# Designing a minibinder against a DUF967 domain protein

The target is a DUF967 domain protein from Dikarya.

Target sequence: MSVAPTDLAAIEVQEISLPHFTTTTAWELGTRLRERLLPRAGLISISLANSHPLTNVVFQCVTAPGITPDHETWVARKRATVLRFGHSTWYMRNKFPGMEPGEQDRAFAEKYMMGEEERHRYAIHGGGFPIKVKGVDAIVGVIVVSGLAQTEDHQIIADTLAEYVKELEARK

Starting binder, 71 residues: SSERYRGMTKAEKLEAAYELKRRAKGHPNKDEIDRILDDAILVLGQSGDDDTEFMAAMRRALARALALLEQ

The predicted pose of the binder on its target:
């Protein structure tokens, strides 16, 4: 079982750029995430960064029984963090080391001058990743996994992206 | 000790936190007790009963808050 790194440079390496991103890419990543998650319950959401609100999801899957509406709320909050800050949610948490988890969330809100209402719109729980494409400066989408421990939600995406890029390279 | 809260569900830990906040009304340490518990409540919202990291953090927060209340 891979362990999520806490060093920011190591986390940033995990936020790899893909050679391309299409609906086929979303399907291939989503089904691989589902395969790694099973038999555990999780919610997978892959969405476009700049799509119309009603059509921004390009893959979504509930893997097993036990997912509640709260998981969907957490997906939205993780996505918002990735879009605003351009990094994985786990990266954003590890910007505030050496304190209790709740203190990290408070430090995050204080650094970015969030009021009480605003801080509920974001999450720095692991399991949110930017989708980046080589040669494109803007994030093109967001991958979210919610349902496991936060370090596992993070690392399952990191491992899937790394293996997927290796598969793409082997196809050449 | 945080052992006091071992075995409690997420819902039971949240209720214990709110009970300590109620008991802290008027206490010299109220602001610190509120800060500790509010931070732990906020982060717990994604954890299930089996997320050992956030459940352990809540146990520590409850233990710290109780200690401050009993000073």
């Amino acid at each position: 079982m891979s362990v999520a790194p806490t060093d920011l440079a190591a986390i940033e390496v995990q936020e790899i750029s893909l050679p391309h991103f299409t609906t086929t890419t979303a399907w291939e990543l989503g089904t691989r995430l589902r395969e790694r998650l099973l038999p555990r319950a999780g919610l997978i959401s892959i969405s476009l960064a700049n799509s119309h609100p009603l059509t921004n999801v390009v893959f979504q899957c509930v893997t097993a029984p036990g997912i509640t509406p709260d998981h969907e709320t957490w997906v939205a909050r993780k996505r918002a963090t990735v879009l605003r800050f351009g990094h994985s949610t786990w990266y954003m948490r590890n910007k505030f080391p050496g304190m209790e988890p709740g203190e990290q969330d408070r430090a995050f809100a204080e650094k970015y001058m969030m009021g009480e209402e605003e801080r509920h719109r974001y999450a720095i729980h692991g399991g949110g990743f930017p989708i980046k494409v080589k040669g494109v400066d803007a994030i093109v989408g967001v991958i979210v996994v919610s349902g496991l421990a936060q370090t596992e939600d993070h690392q399952i995406i990191a491992d899937t992206l790394a293996e997927y890029v290796k598969e793409l390279e082997a196809r050449k | 000790s945080s052992e006091r809260y071992r075995g409690m569900t997420k819902a039971e830990k949240l209720e214990a936190a709110y009970e300590l906040k109620r008991r802290a009304k008027g206490h010299p340490n109220k602001d610190e007790i509120d800060r500790i518990l509010d931070d732990a409540i906020l982060v717990l919202g994604q954890s299930g009963d089996d997320d050992t990291e956030f459940m352990a953090a809540m146990r520590r927060a409850l233990a710290r808050a109780l200690a401050l209340l009993e000073q």

Every structure and every effect on binding described here is computed by a structure prediction model, and nothing has been confirmed by experiment.

## F54Y

We begin on helix 3 of the binder, where F54 becomes tyrosine. This design is predicted to diminish binding greatly, so the starting binder remains the incumbent.

Before the change, the binder's F54 packs against P101, H125 and Q150 of the target. With Y54, the model no longer settles on a reliable placement at the interface. Tyrosine keeps the aromatic ring but adds a polar hydroxyl, and this packed spot may not accommodate that group well.

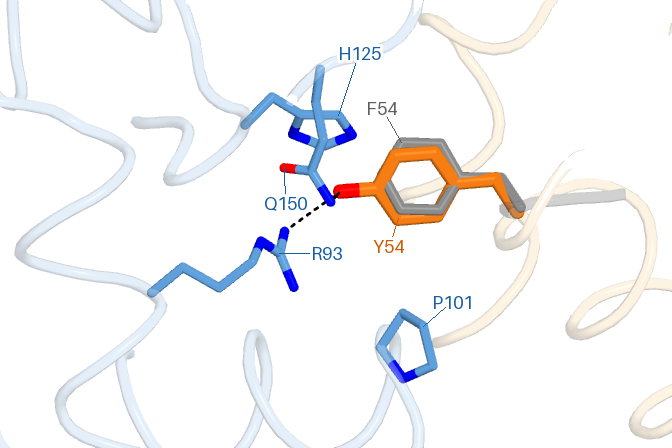
Close-up of F54Y, with the old side chain in gray, the new one in orange and target residues R93, P101, H125 and Q150 in blue. The close-ups each come from a single predicted structure, whose polar contacts are dashed; the text goes by what most predictions agree on, which may be fewer bonds.

## R59K

Still on helix 3, the next change turns the binder's R59 into lysine. Predicted binding stays about the same, and the incumbent is kept.

R59 has no lasting contact with the target, and neither does K59. Both side chains are also positively charged, so little changes in character. A quiet result is what we might expect from a conservative swap at a position that does not take part in the interface.

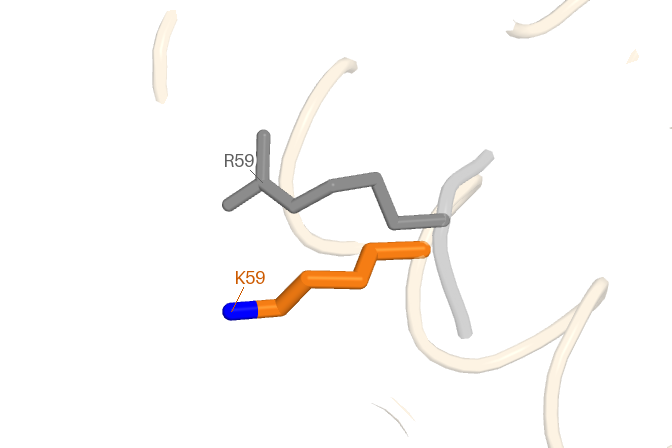
Close-up of R59K, where no target residue is close enough to be drawn.

## D39W/F54L

Here two binder positions change at once: D39 on helix 2 becomes tryptophan, and F54 on helix 3 becomes leucine. The pair is predicted to diminish binding greatly, and it is not carried forward.

D39 packs on the target's G102 and R106 and forms a salt bridge with R106. F54 packs on P101, H125 and Q150. Neither replacement is placed with confidence. Tryptophan carries no negative charge to pair with R106, which may be part of the problem, but this design cannot tell us how much each change contributes.

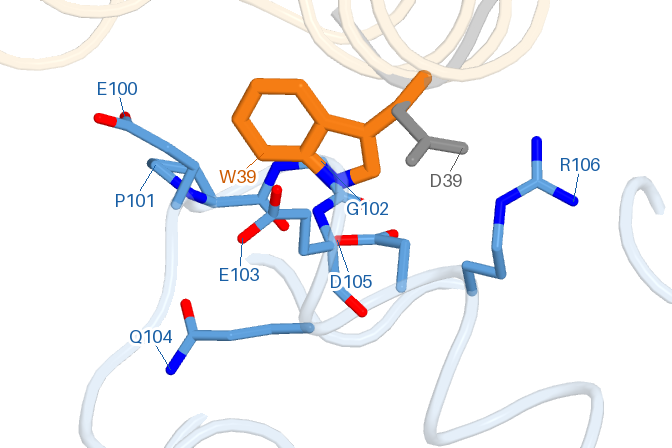
Close-up of D39W laid onto the earlier design's pose, with target residues E100, P101, G102, E103, Q104, D105 and R106.

## R60H

Now a single change on helix 3: the binder's R60 becomes histidine. It is predicted to cause a large drop in binding, so the incumbent stands.

R60 forms a salt bridge with the target's E100. Once histidine takes its place, the modelled interface is no longer dependable. Histidine is smaller than arginine and often uncharged, so it is probably a weaker partner for an acidic residue.

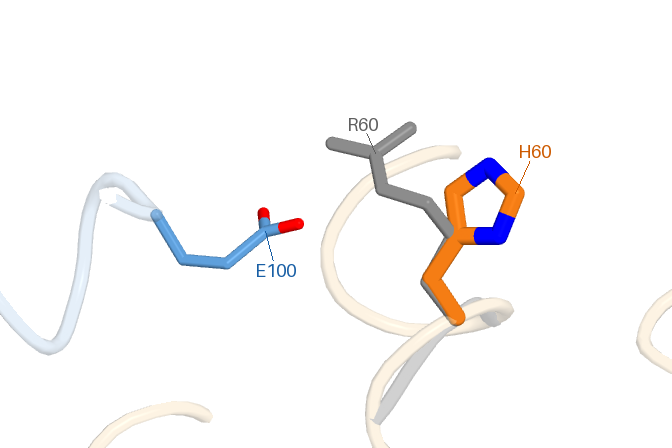
Close-up of R60H laid onto the earlier design's pose, with target residue E100.

## L42Y/V43S

Two neighbors on helix 2 change together: L42 to tyrosine and V43 to serine. This design is predicted to boost binding, and it becomes the new incumbent.

L42 only grazes the target near W74, D105, R119 and H120. Y42 packs on D105, R119 and H120, and it hydrogen-bonds to R77 and to the backbone of R119. At the next position, V43 packs on P101 and G102. S43 still packs on P101, and its side chain adds hydrogen bonds to D105 and to the backbone of P101 and G102. The backbone hydrogen bond from position 43 to H125 is present before and after.

Both changes bring in polar groups that can hydrogen-bond, which may explain the gain. How the credit divides between them is not settled here.

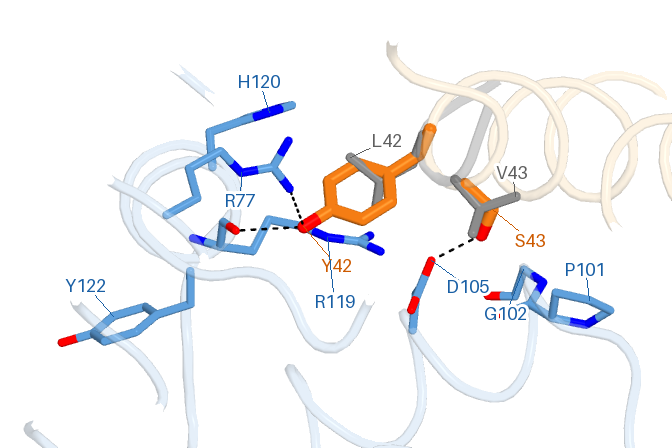
Close-up of L42Y and V43S, with target residues R77, P101, G102, D105, R119, H120 and Y122.

## S43L

Position 43 changes again, this time alone, from serine to leucine. The change is predicted to diminish binding, and the incumbent keeps S43.

In the incumbent, the S43 side chain hydrogen-bonds to the target's D105 and to the backbone of P101 and G102, while also packing on P101. L43 has no reliably modelled contacts to set against these. Leucine is bulkier and nonpolar, so it cannot replace the serine side chain's hydrogen bonds, a likely reason for the loss.

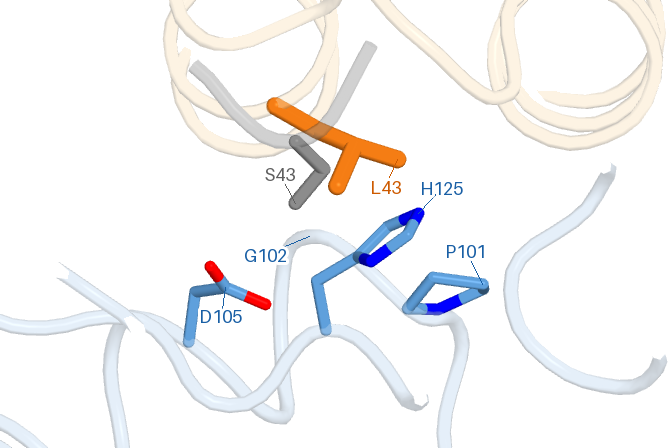
Close-up of S43L, with target residues P101, G102, D105 and H125.

## A57K

Back on helix 3, the binder's A57 becomes lysine. Binding is predicted to fall sharply, and the change is dropped.

A57 is a small side chain resting on the target's P101. K57 leaves the model without a trustworthy pose. Acidic residues E100 and E103 lie nearby on the target, so a positive charge might have looked promising. The contacts do not explain why it fares so badly.

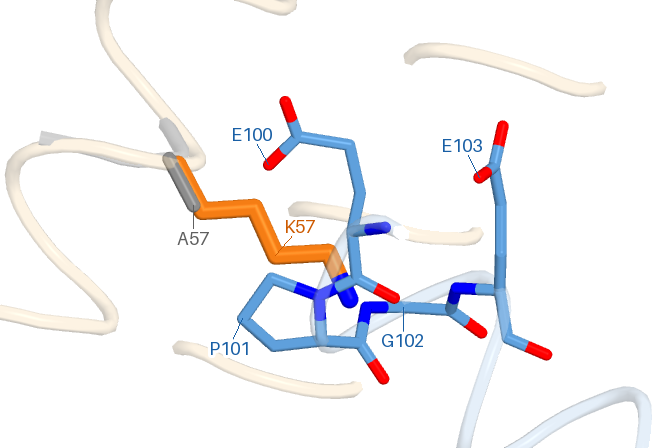
Close-up of A57K laid onto the earlier design's pose, with target residues E100, P101, G102 and E103.

## S43E/R60N

This design joins S43E on helix 2 with R60N on helix 3. Together they are predicted to diminish binding greatly, and the incumbent is unchanged.

S43 gives up its place beside P101 and its hydrogen bond to D105, while R60 gives up its salt bridge with the target's E100. Neither new side chain is modelled with confidence. Charge offers a plausible reason: E43 would bring a negative group toward acidic D105, and N60 has no positive charge to offer E100. The two effects remain tangled.

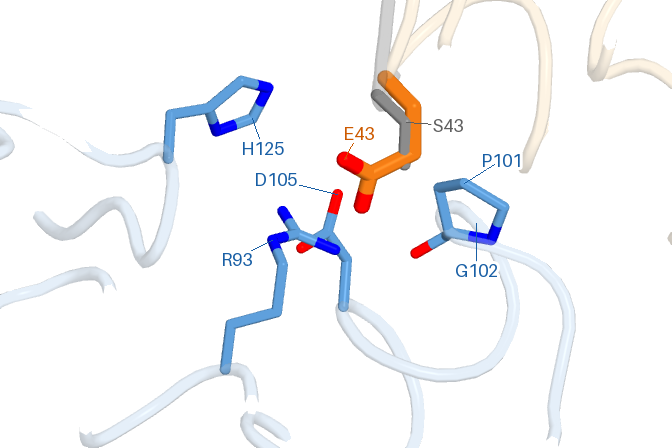
Close-up of S43E laid onto the earlier design's pose, with target residues R93, P101, G102, D105 and H125.

## S43Q/D51N

S43 is now changed to glutamine, alongside D51N in the loop between helices 2 and 3. The pair is predicted to be far worse for binding, so neither change is kept.

D51 packs on the target's A149, a modest contact beside the several made by S43. Neither Q43 nor N51 receives a reliable placement. Glutamine is polar, as serine is, but longer, so size may be an issue at position 43. With both positions altered, the part played by D51N is unknown.

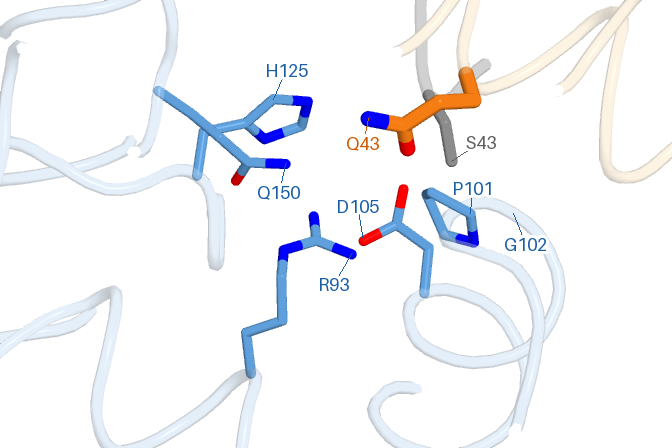
Close-up of S43Q, with target residues R93, P101, G102, D105, H125 and Q150.

## D39W

Tryptophan returns at position 39 of the binder, now without a partner change. On its own it is predicted to diminish binding greatly, and D39 stays in the incumbent.

The salt bridge between D39 and the target's R106 is again what is at stake, along with packing on G102 and R106. W39 has no dependable pose. Replacing a small acidic side chain with a large, uncharged one plausibly costs that pairing. It also shows that D39W alone can produce a large loss, leaving the effect of the earlier F54L unresolved.

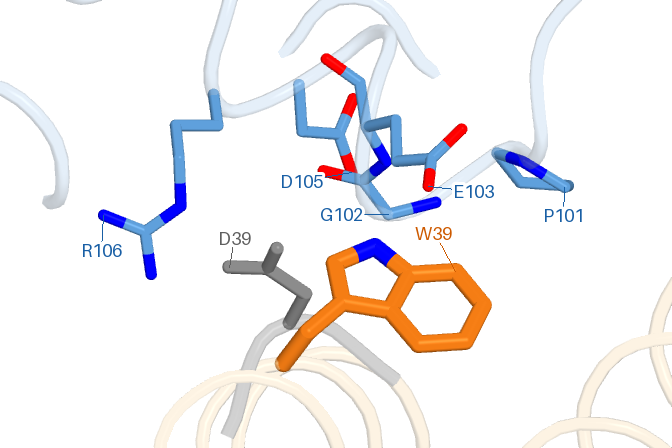
Close-up of D39W laid onto the earlier design's pose, with target residues P101, G102, E103, D105 and R106.

## F54M

F54 on helix 3 now becomes methionine. This design is predicted to boost binding greatly, and it becomes the new incumbent.

The surprise is in the contacts. F54 packs on the target's P101, H125 and Q150, while M54 keeps only P101. Elsewhere, the S43 side chain loses its hydrogen bonds to the backbone of P101 and G102. The contact list therefore gets shorter as the prediction improves, and it does not explain the gain.

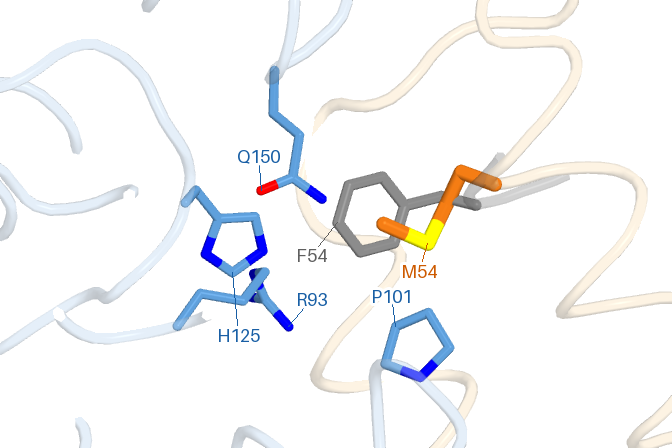
Close-up of F54M, with target residues R93, P101, H125 and Q150.

## E53A/A57R

Two helix 3 positions change together: E53 to alanine and A57 to arginine. The result is predicted to diminish binding greatly, and the incumbent holds.

In the incumbent, E53 comes only lightly near the target's T151, while A57 packs on P101. Both replacements lack a confident placement. R57, like the earlier K57, is long and positively charged, and that kind of side chain may not suit this position. Still, E53A changes at the same time, so the loss cannot be assigned to R57 alone.

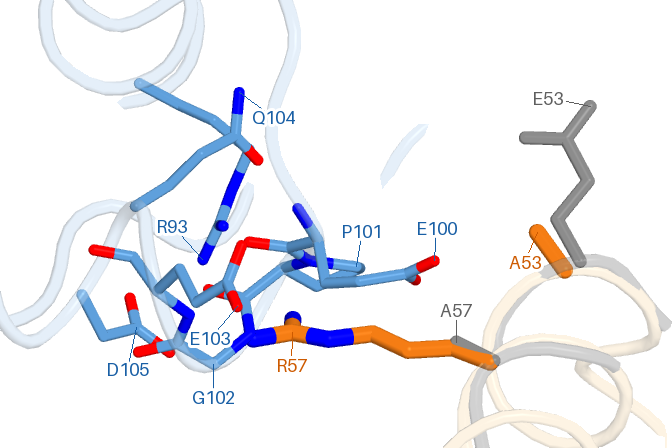
Close-up of E53A and A57R laid onto the earlier design's pose, with target residues R93, E100, P101, G102, E103, Q104 and D105.

## D39Q/Y42M

On helix 2, D39 becomes glutamine and Y42 becomes methionine. Binding is predicted to be greatly diminished, and both original residues stay.

Q39 still packs on the target's G102 and R106, but a hydrogen bond to R106 replaces the salt bridge. M42 loses the hydrogen bonds that Y42 makes to R77 and the backbone of R119, and it only skims W74, R119, H120 and H125. S43 regains its side-chain hydrogen bonds to the backbone of P101 and G102, yet the prediction still falls. Losing a charge and a polar aromatic side chain probably matters, though their shares cannot be separated.

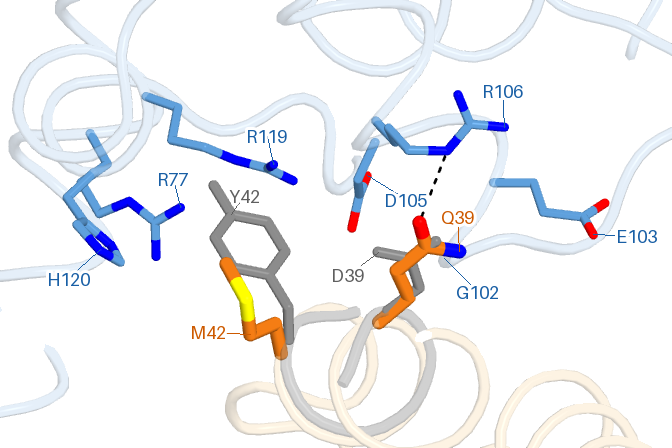
Close-up of D39Q and Y42M, with target residues R77, G102, E103, D105, R106, R119 and H120.

## S43R/Q46H

This design places arginine at position 43 and histidine at position 46, in the loop after helix 2. It is predicted to diminish binding greatly and is set aside.

S43 packs on P101 and hydrogen-bonds to the target's D105. Q46 hydrogen-bonds to D70 and packs on D70, H71 and W74. Neither replacement is reliably placed. R43 could in principle attract D105, but it is much larger than serine, and size may again count against it. The effect of Q46H remains open.

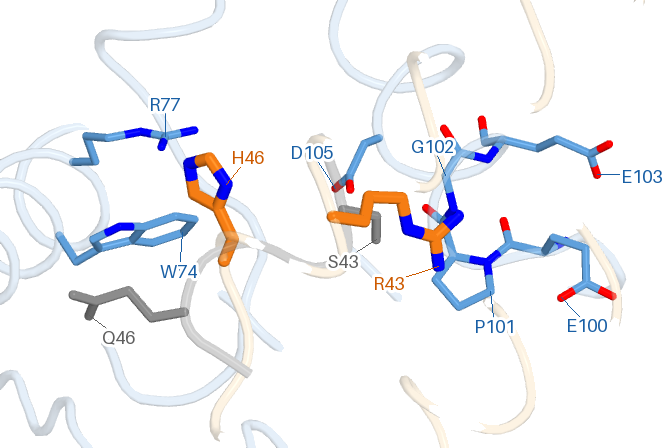
Close-up of S43R and Q46H laid onto the earlier design's pose, with target residues W74, R77, E100, P101, G102, E103 and D105.

## L44A/A57Y

Finally for this pair of helices, L44 on helix 2 becomes alanine and A57 on helix 3 becomes tyrosine. Together they are predicted to boost binding, and this design becomes the incumbent.

Position 44 has no steady target contact before or after. A57 packs only on P101, whereas Y57 packs on E100, P101 and G102 and hydrogen-bonds to the backbone of G102. Q46 also gains hydrogen bonds to K78 and D153 and packs on H125. An uncharged aromatic side chain that can both pack and hydrogen-bond may suit position 57, but L44A was not tested separately.

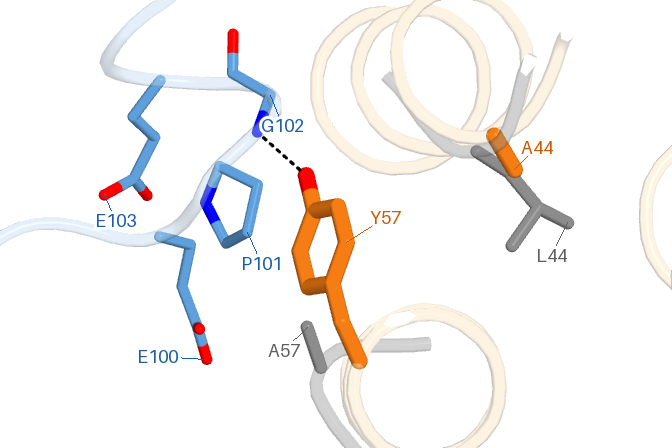
Close-up of L44A and A57Y, with target residues E100, P101, G102 and E103.

## The overall best

The best design is this L44A/A57Y binder, which also carries L42Y, V43S and F54M. Its binding is predicted to be far better than that of the starting binder.

Final binder sequence: SSERYRGMTKAEKLEAAYELKRRAKGHPNKDEIDRILDDAIYSAGQSGDDDTEMMAYMRRALARALALLEQ

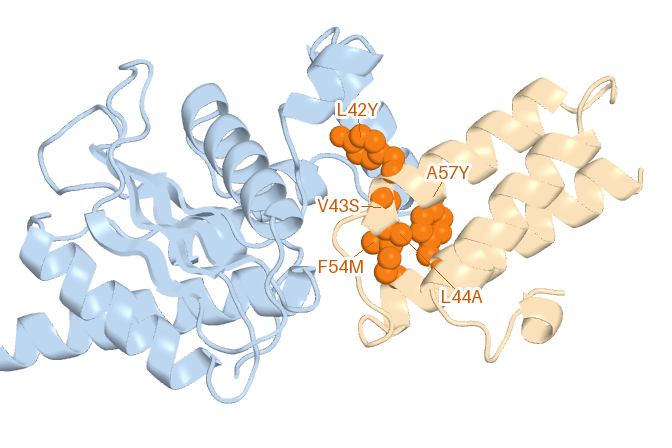
The whole final complex, with the target in pale blue, the binder in pale orange and the side chains that differ from the start as orange spheres.

## What this target wants from a binder

The predictions favor keeping charge pairs around the target's 100–106 stretch. Binder D39 faces R106, R60 faces E100 and R64 faces E103. Tryptophan at 39 and histidine at 60 are each predicted to be costly alone; R64 was never varied.

At position 43, they favor a small side chain. Serine beats leucine directly, while glutamate, glutamine and arginine all fail in company with other changes. At 42, tyrosine looks useful for packing and hydrogen bonding near R77 and R119, although it was always tested with a partner.

Against P101, methionine is favored at 54 and tyrosine is best avoided. At 57, an uncharged aromatic tyrosine looks promising, while lysine is disfavored and arginine is doubtful. Q46 is worth keeping for its contacts with W74, H125, K78 and D153, though its own contribution is untested. Position 59 appears free to vary, at least between arginine and lysine.